The starting design is a 94-residue minibinder against RsmD, a 16S rRNA (guanine(966)-N(2))-methyltransferase from Actinomycetota. It lays its third strand alongside a target strand and rests neighboring side chains on a target helix. All structures and binding outcomes here are computed, and none has been measured.

Target sequence: MTRIIGGIAGSIKLASPAKVTRPTSDRIREAIFNRLEARTELDEITVLDLYAGTGALGLEAVSRGAAKCILVEKDSKAAVICIKNAQQVLAALEKAKLEPDVQVANKSVASFLASTNQSFDLVFIDPPYEVENQEITENLTQLIPHLAEFATVMVERSSRSGDFQIPAGLSLDSQKTYGDTEIFWLSAD

Starting binder: DDDDDAANLVIEINLEDGEATMRIERNGIAVNQEMDFDEDPAEDARDGAILVIEALAEDDDDDDVRVEIIFSGSDLDDDISREIRRVAREKFGR

The predicted pose of the binder on its target:
Amino acid sequence: MTRIIGGIAGSIKLASPAKVTRPTSDRIREAIFNRLEARTELDEITVLDLYAGTGALGLEAVSRGAAKCILVEKDSKAAVICIKNAQQVLAALEKAKLEPDVQVANKSVASFLASTNQSFDLVFIDPPYEVENQEITENLTQLIPHLAEFATVMVERSSRSGDFQIPAGLSLDSQKTYGDTEIFWLSAD
Amino acid sequence: DDDDDAANLVIEINLEDGEATMRIERNGIAVNQEMDFDEDPAEDARDGAILVIEALAEDDDDDDVRVEIIFSGSDLDDDISREIRRVAREKFGR
């Protein structure tokens, strides 16, 4: 069961697509956002959630103060789930008199990155485990021109996926393991 | 009370200059969606809108859904808009 953990929309349960066998993600999402809030101001930032799935990462940031979020999801049925989840989170924020901008891009990650003209302060990359490391490196390369000053990029991978190459223009700030999940924190050079 | 919420699902579909976007408003809360298209943006927008309508209908058996569909943009034609409206009436019974 996926839910928003903190912020104004905390405790809202998110709809999920077909059954997924991933380990618990609530604890990992809490750790991600504890680190983010310790190091970065989330208020008024623009967030990009690549491979959004339910939208949990991007929508968590919205619940915690982000002004804008784009949820990129290639599968059309999953993109509708993102729309529904975004509407639940936005309804909670409207009661608090906040109106963040949440958009869903029903596109592949490569297509979105090729066409966007926006800059992003915080980027989540949490692909399905079958996505190859080379695709992650290609996404990062395409992403670099769209990073705002002091942007943070987070990559989530299975600990069994091996290493992806970090392209020139990005640096690894830290890496943390949570069970079978690895979180890579990157910043622009 | 019949007048409190005339339409509680509004789907706005814009197709212009080869771009397809939708605005899905449920109970006053809107999310914008953009879509890829391959060879025929109008047909891709139709198919995408139908998928959204079908997925929203599957989410809830509530007979209290009152849908409105708004079309805009210079690239939509009457056959496509008629088909989208037909699917919406079929799925929501309105």
């Amino acid at each position: 069961m996926t839910r928003i953990i903190g912020g104004i929309a905390g405790s809202i349960k998110l709809a999920s697509p077909a059954k997924v066998t991933r380990p618990t993600s609530d604890r990992i999402r809490e750790a991600i956002f504890n680190r983010l809030e310790a190091r970065t101001e989330l208020d008024e930032i623009t967030v990009l959630d690549l491979y959004a799935g339910t939208g949990a990462l991007g929508l968590e940031a919205v619940s915690r103060g982000a002004a804008k979020c784009i949820l990129v999801e290639k599968d059309s049925k999953a993109a509708v789930i993102c729309i529904k989840n975004a509407q639940q989170v936005l309804a909670a924020l409207e009661k608090a008199k906040l109106e963040p901008d949440v958009q869903v891009a029903n596109k592949s990650v490569a297509s979105f990155l090729a066409s966007t003209n926006q800059s992003f302060d915080l980027v989540f990359i949490d692909p399905p485990y079958e996505v190859e490391n080379q695709e992650i490196t290609e996404n990062l390369t395409q992403l670099i021109p769209h990073l705002a000053e002091f942007a943070t990029v987070m990559v989530e991978r299975s600990s069994r996926s091996g290493d992806f190459q970090i392209p020139a223009g990005l640096s690894l700030d830290s890496q943390k393991t949570y069970g079978d999940t690895e979180i890579f924190w990157l910043s622009a050079d | 009370d019949d007048d409190d919420d005339a339409a509680n699902l509004v789907i706005e579909i814009n197709l212009e200059d080869g771009e397809a976007t939708m605005r899905i408003e449920r109970n006053g809360i809107a999310v914008n969606q953009e879509m890829d298209f391959d060879e025929d943006p109008a047909e891709d927008a139709r198919d995408g809108a139908i998928l959204v309508i079908e997925a929203l209908a599957e989410d809830d058996d509530d007979d209290d859904v009152r849908v409105e569909i708004i079309f805009s943009g210079s690239d939509l034609d009457d056959d496509i808009s008629r088909e989208i409206r037909r699917v919406a009436r079929e799925k929501f019974g309105r």

Binder residues N32, E34 and D36 pair backbone to backbone with target V104 and N106. E34 also forms a salt bridge with target K107, and D36 hydrogen-bonds to target S111. Binder I24, I29 and V31 cover the target helix from I83 to E94, while V52, A55 and L56 in the binder's first helix gather around target V80. Binder L56 and D59 both meet target K84.

Round 1 tries L56E, and predicted binding is much weaker. The leucine lies against target V80 and K84, whereas the variant cannot be placed reliably. Glutamate could in principle pair with the lysine, but a charge is probably costly in this hydrophobic neighborhood.

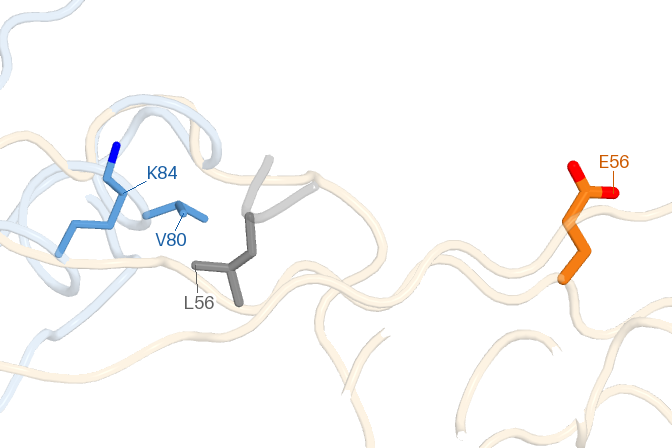
L56E overlaid on the earlier pose near target V80 and K84, with the old side chain gray, the new one orange and target residues blue. These views use one predicted model apiece and draw its polar contacts as dashes; the text goes by what most predictions agree on, which may be fewer bonds.

In round 2, V31R comes out far behind in the prediction. Valine, on the third strand, nestles among target I83, A86 and Q87, and with arginine no dependable binding mode emerges. A long, charged side chain likely fits poorly there.

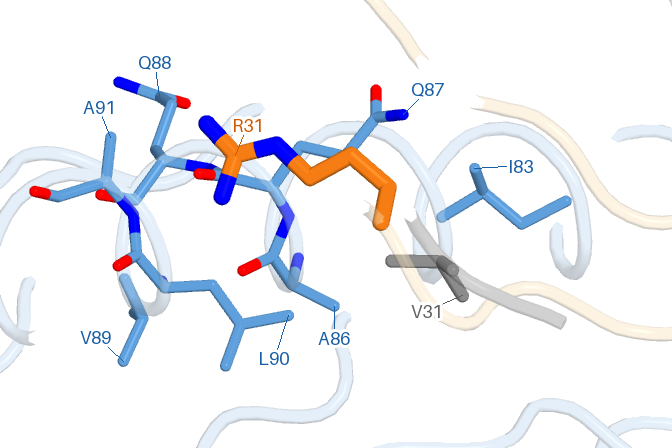
V31R superimposed on the earlier pose, beside target I83, A86, Q87 and L90.

Round 3 combines I24V/R26K/V31A and is computed to be strongly unfavorable. Binder I24 and V31 both lean on target I83, while R26 only grazes target Q87. Shrinking both hydrophobic residues may leave a gap, but the new complex is too uncertain to show one.

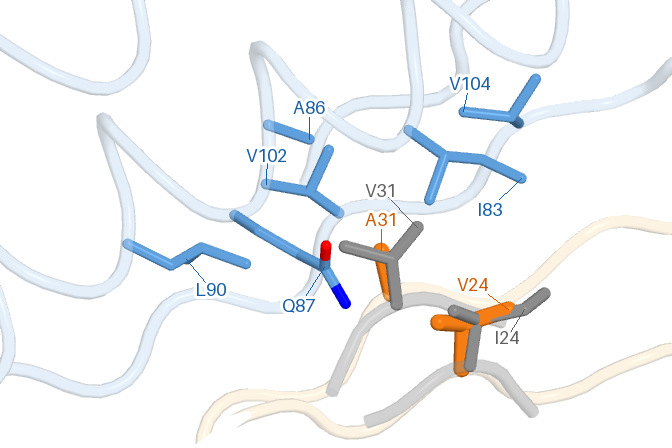
V31A and I24V with target I83, A86, Q87 and V104.

V31A/L51P, in round 4, is predicted to destabilize the complex severely. No trustworthy arrangement is found. Alanine offers the target helix less surface than valine, and although binder L51 hardly reaches target S76, proline could disrupt the binder's own helix. Either swap might be responsible.

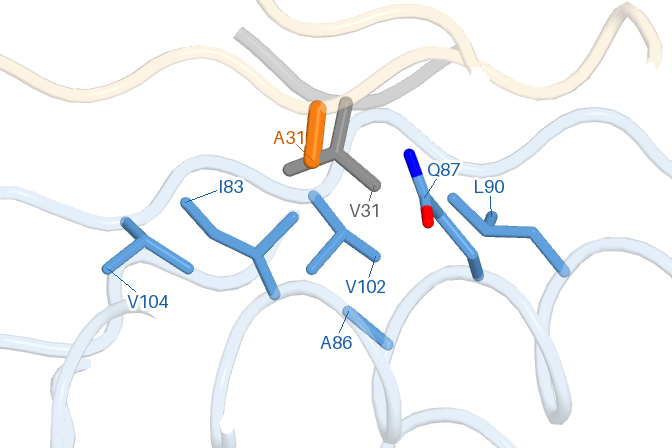
V31A among target I83, A86, Q87 and L90.

For round 5, R26Y/V31Q/L56M, the predicted effect is strongly negative. The swaps put a polar amide where valine meets target I83 and a more flexible chain where leucine meets target V80. Without a reliable structure, their effects cannot be separated from the tyrosine's.

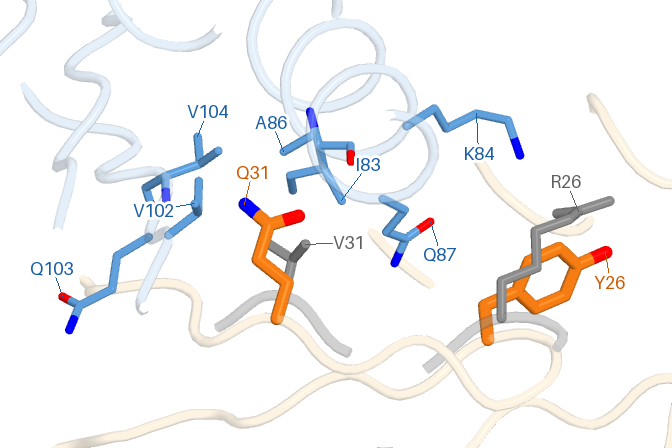
V31Q and R26Y near target I83, K84, A86 and Q87.

Round 6 makes the single swap E25L, and predicted binding falls sharply. This second-strand glutamate only brushes target Q87, and the variant has no well-defined placement, so the contacts do not explain the loss.

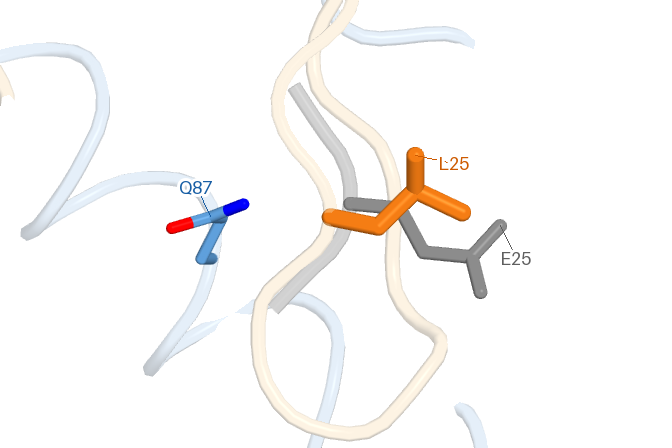
E25L next to target Q87.

With M35H, round 7 comes out behind in the prediction. Methionine, on the third strand, makes only glancing contact with target N106 and K107, whereas histidine rests against N106 and hydrogen-bonds to it. Elsewhere, binder L51 gains target K77 and binder L56 loses target V80. The cause is unclear, but an added hydrogen bond evidently does not guarantee a gain.

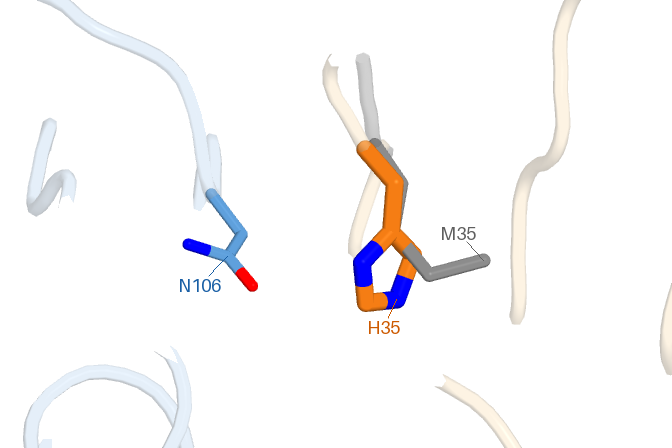
M35H beside target N106.

Round 8, I29H/V31W/E34S, is computed to be highly unfavorable. It replaces the aliphatic residues covering target I83, Q87 and L90 with rings and removes the acid that pairs with target K107. Tryptophan may be too bulky, though the variant's position is unresolved and no swap is isolated.

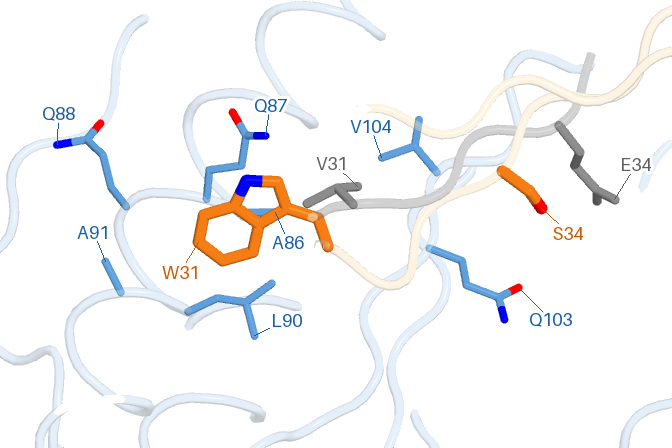
V31W and E34S overlaid on the earlier pose, with target A86, Q87, L90, Q103 and V104.

Round 9 applies A55G, still to the starting design, and predicted binding is stronger. Alanine touches target V80, while glycine instead makes a backbone hydrogen bond to target K84. Binder V52 and L56 also let go of V80, so losing the methyl group may let the helix settle differently. This becomes the best design so far.

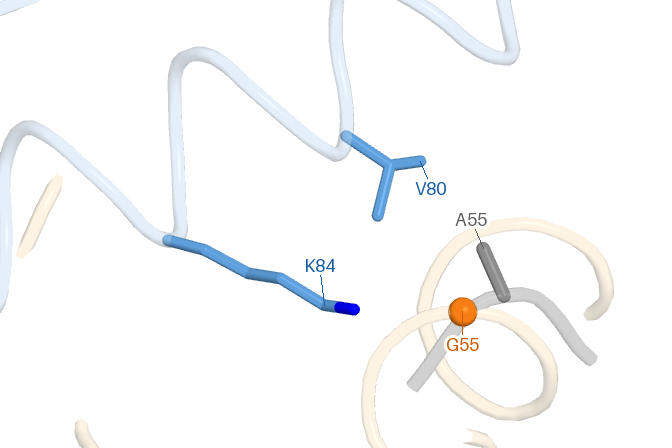
A55G with target V80 and K84.

Round 10 adds I29R/Q33V/D44R and comes out ahead in the prediction. R29 keeps the backbone hydrogen bond to target Q87 and the contact with L90 and A91, and adds a salt bridge to E94. Arginine's aliphatic stem and charged tip seem well matched to that stretch. V33 holds on to target I83 but gives up V104 and N106, while R44 hydrogen-bonds to target N106 from a helix position that had no steady contact. Binder V31 loses target I83 and A86. The credit belongs to the set, and all three swaps are carried forward.

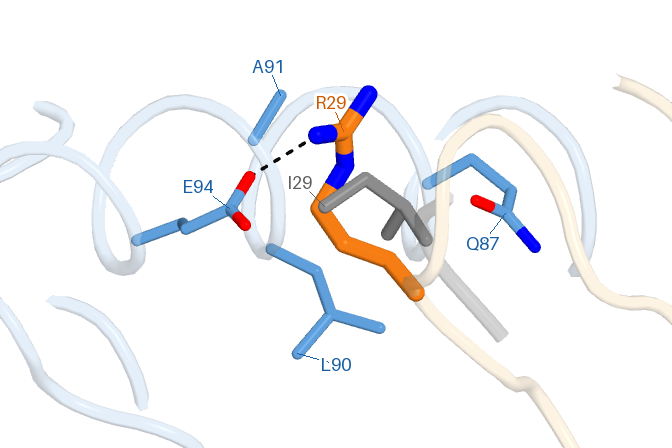
I29R against target Q87, L90, A91 and E94.

In round 11, R26Y leaves predicted binding essentially unchanged. Tyrosine skims target Q87 just as arginine does. Binder D36 picks up a hydrogen bond to the backbone of target S108 without evident benefit, and the swap is not kept.

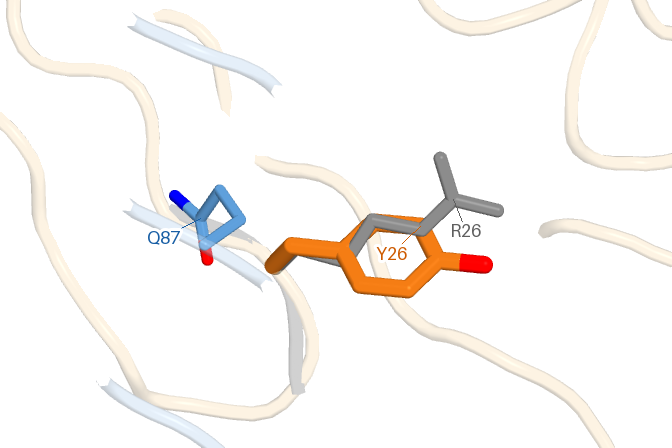
R26Y beside target Q87.

Round 12 tests N27D/E34R, which is predicted to destabilize the complex greatly. Binder loop residue 27 loses its faint contact with target E94. R34 keeps its backbone pairing with target V104 but loses that with N106, along with the contacts to A105 and K107. Binder D36 takes up a salt bridge with K107 and releases target S111, suggesting that this end of the strand is disturbed.

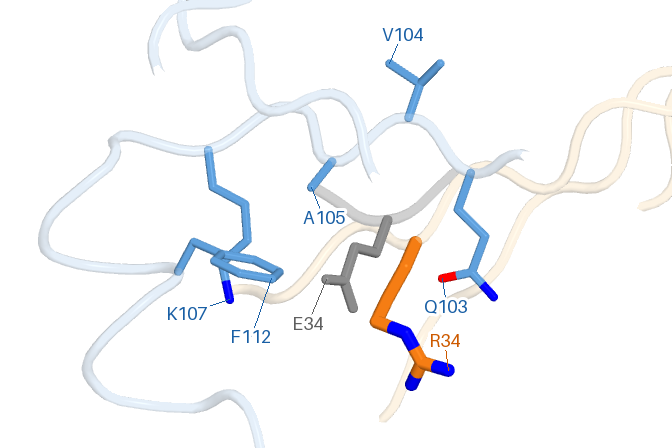
E34R with target Q103, V104, A105, K107 and F112.

Round 13 takes E34R alone, and the predicted effect is negative. Backbone pairing with target V104 and N106 survives, but the contact with A105 and the salt bridge to K107 go. A positive charge near that lysine is plausibly repelled. The loss is smaller than in round 12, which implies that N27D adds harm in that combination.

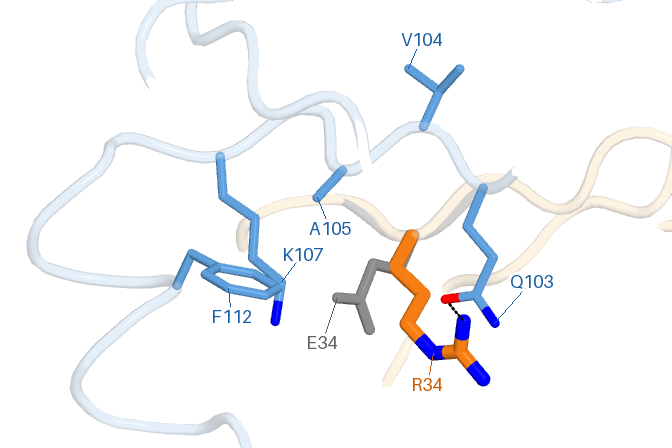
E34R near target V104, A105 and K107.

M35D/L56S, in round 14, gives much weaker predicted binding. In the best design so far, M35 is only lightly in touch with target N106 and K107, and L56 with target K84, so those contacts explain little. The variant cannot be positioned with any certainty. Perhaps these hydrophobic residues support the binder's own fold.

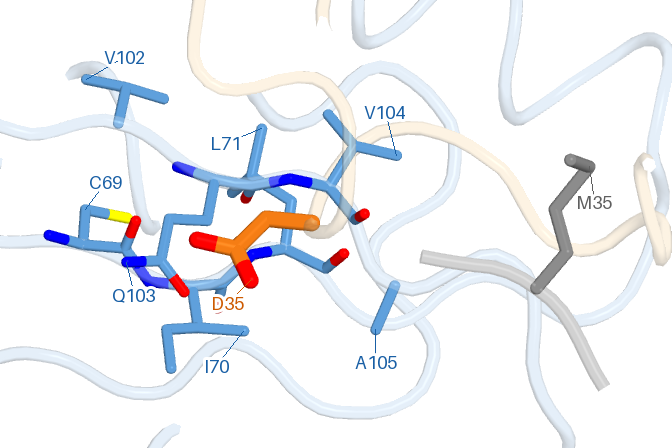
M35D superimposed on the earlier pose, with target V102, Q103, V104 and A105.

Round 15 brings N27K/A30T/D59W and comes out about level in the prediction. Binder positions 27 and 30 stay on the fringe of the interface. At loop position 59, the salt bridge with target K84 gives way to tryptophan lying against the same lysine, possibly an even trade. None of these swaps is retained.

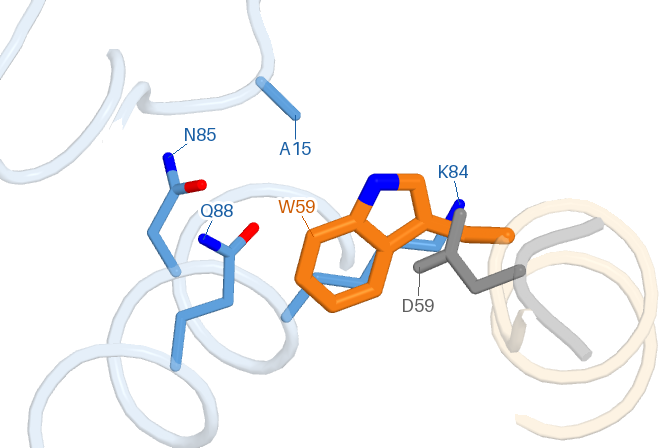
D59W near target K84, N85 and Q88.

In round 16, R26I/E34A is computed to be favorable. Isoleucine settles against target Q87, which arginine scarcely reached. Alanine gives up the contact with target A105 and the K107 salt bridge but preserves backbone pairing with V104 and N106. Binder D36 gains a hydrogen bond to the backbone of target S108, and binder R44 gains one to target S76. The salt bridge is thus dispensable here, although neither swap can be credited alone. Both join the best design so far.

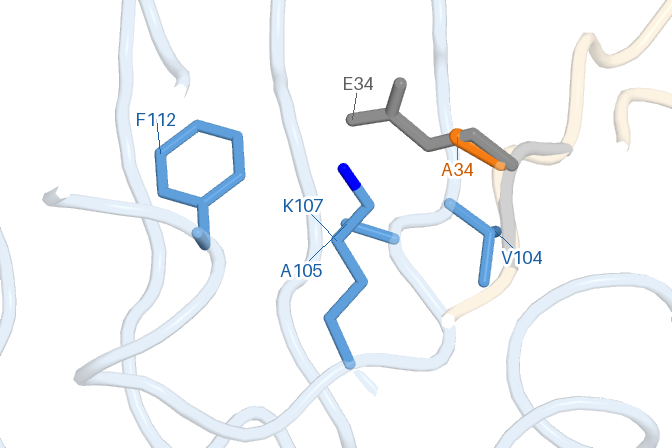
E34A with target V104, A105, K107 and F112.

Round 17, A34E/D36E, comes out behind in the prediction. E34 restores the salt bridge to target K107, while E36 keeps the aspartate's contacts except the hydrogen bond to target S111. The extra methylene may carry the acid past that serine, but the swap at 34 could contribute too.

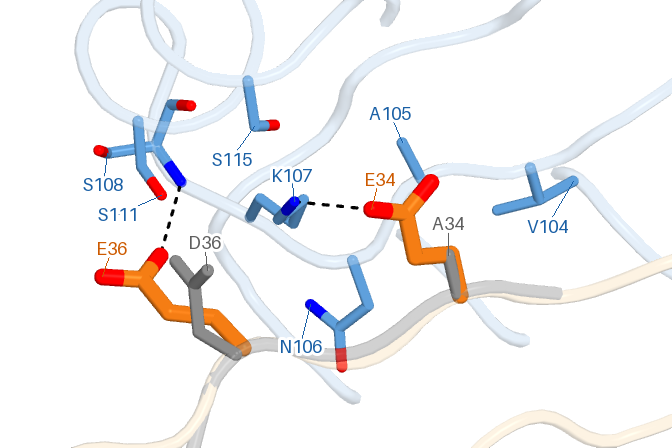
A34E and D36E alongside target N106, K107, S108 and S111.

Round 18 tries R29Q/D36E, and the predicted effect is strongly negative. Glutamine loses arginine's whole hold on target Q87, L90, A91 and E94. E36 now pairs with the backbone of target V104 as well as N106 and forms a salt bridge with K107, but no longer bonds to S108 or S111. This looks like a strand shifting after losing its anchor on the target helix.

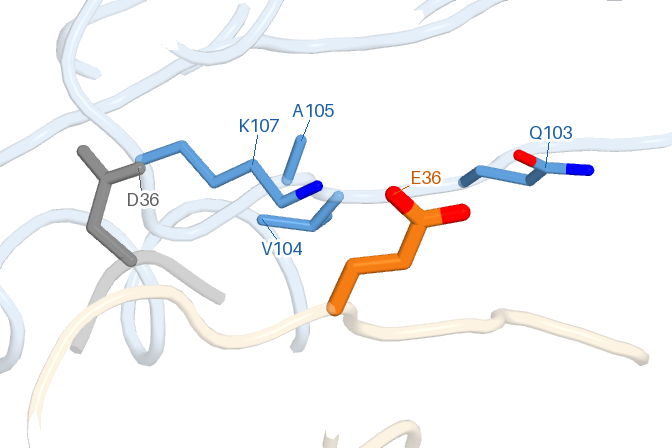
D36E with the old binder laid onto the new pose, near target Q103, V104, A105 and K107.

The best design overall is the one from round 16, R26I/I29R/Q33V/E34A/D44R/A55G. Its predicted binding is much stronger than the starting design's, and its interface is modelled with confidence.

Final binder: DDDDDAANLVIEINLEDGEATMRIEINGRAVNVAMDFDEDPAERARDGAILVIEGLAEDDDDDDVRVEIIFSGSDLDDDISREIRRVAREKFGR

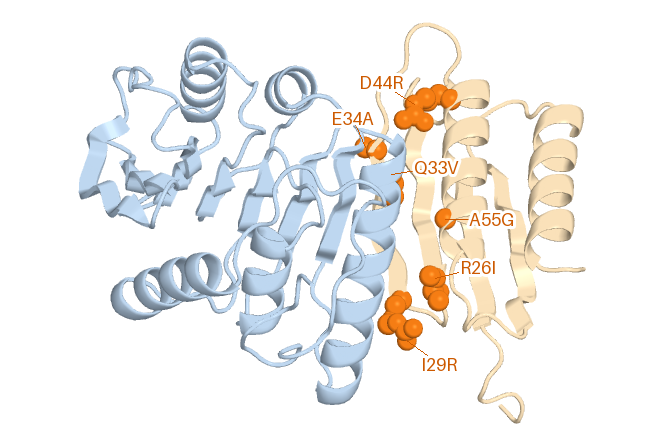
The final complex, with the target pale blue, the binder pale orange and side chains that differ from the start as orange spheres.

The predictions favor a binder that pairs its backbone at positions 32, 34 and 36 with target V104 and N106. Alanine is enough at 34, and aspartate appears to be the better length at 36 for reaching target S111. Over target I83 and Q87, the favored design has branched hydrophobic residues at 24, 26, 31 and 33. Arginine at 29 spans target L90 to E94, and arginine at 44 reaches target S76 and N106, though several of these preferences come from combined swaps. Target K84 is met by glycine at 55, leucine at 56 and aspartate at 59, where tryptophan also seems tolerated.

The predictions argue against arginine at binder positions 31 or 34, glutamate at 56, histidine at 35 and leucine at 25. Every combination that replaces V31 or L56 also fares far worse, as does the one that puts proline in the first helix, so the safer course is to keep those hydrophobic residues and that helix intact.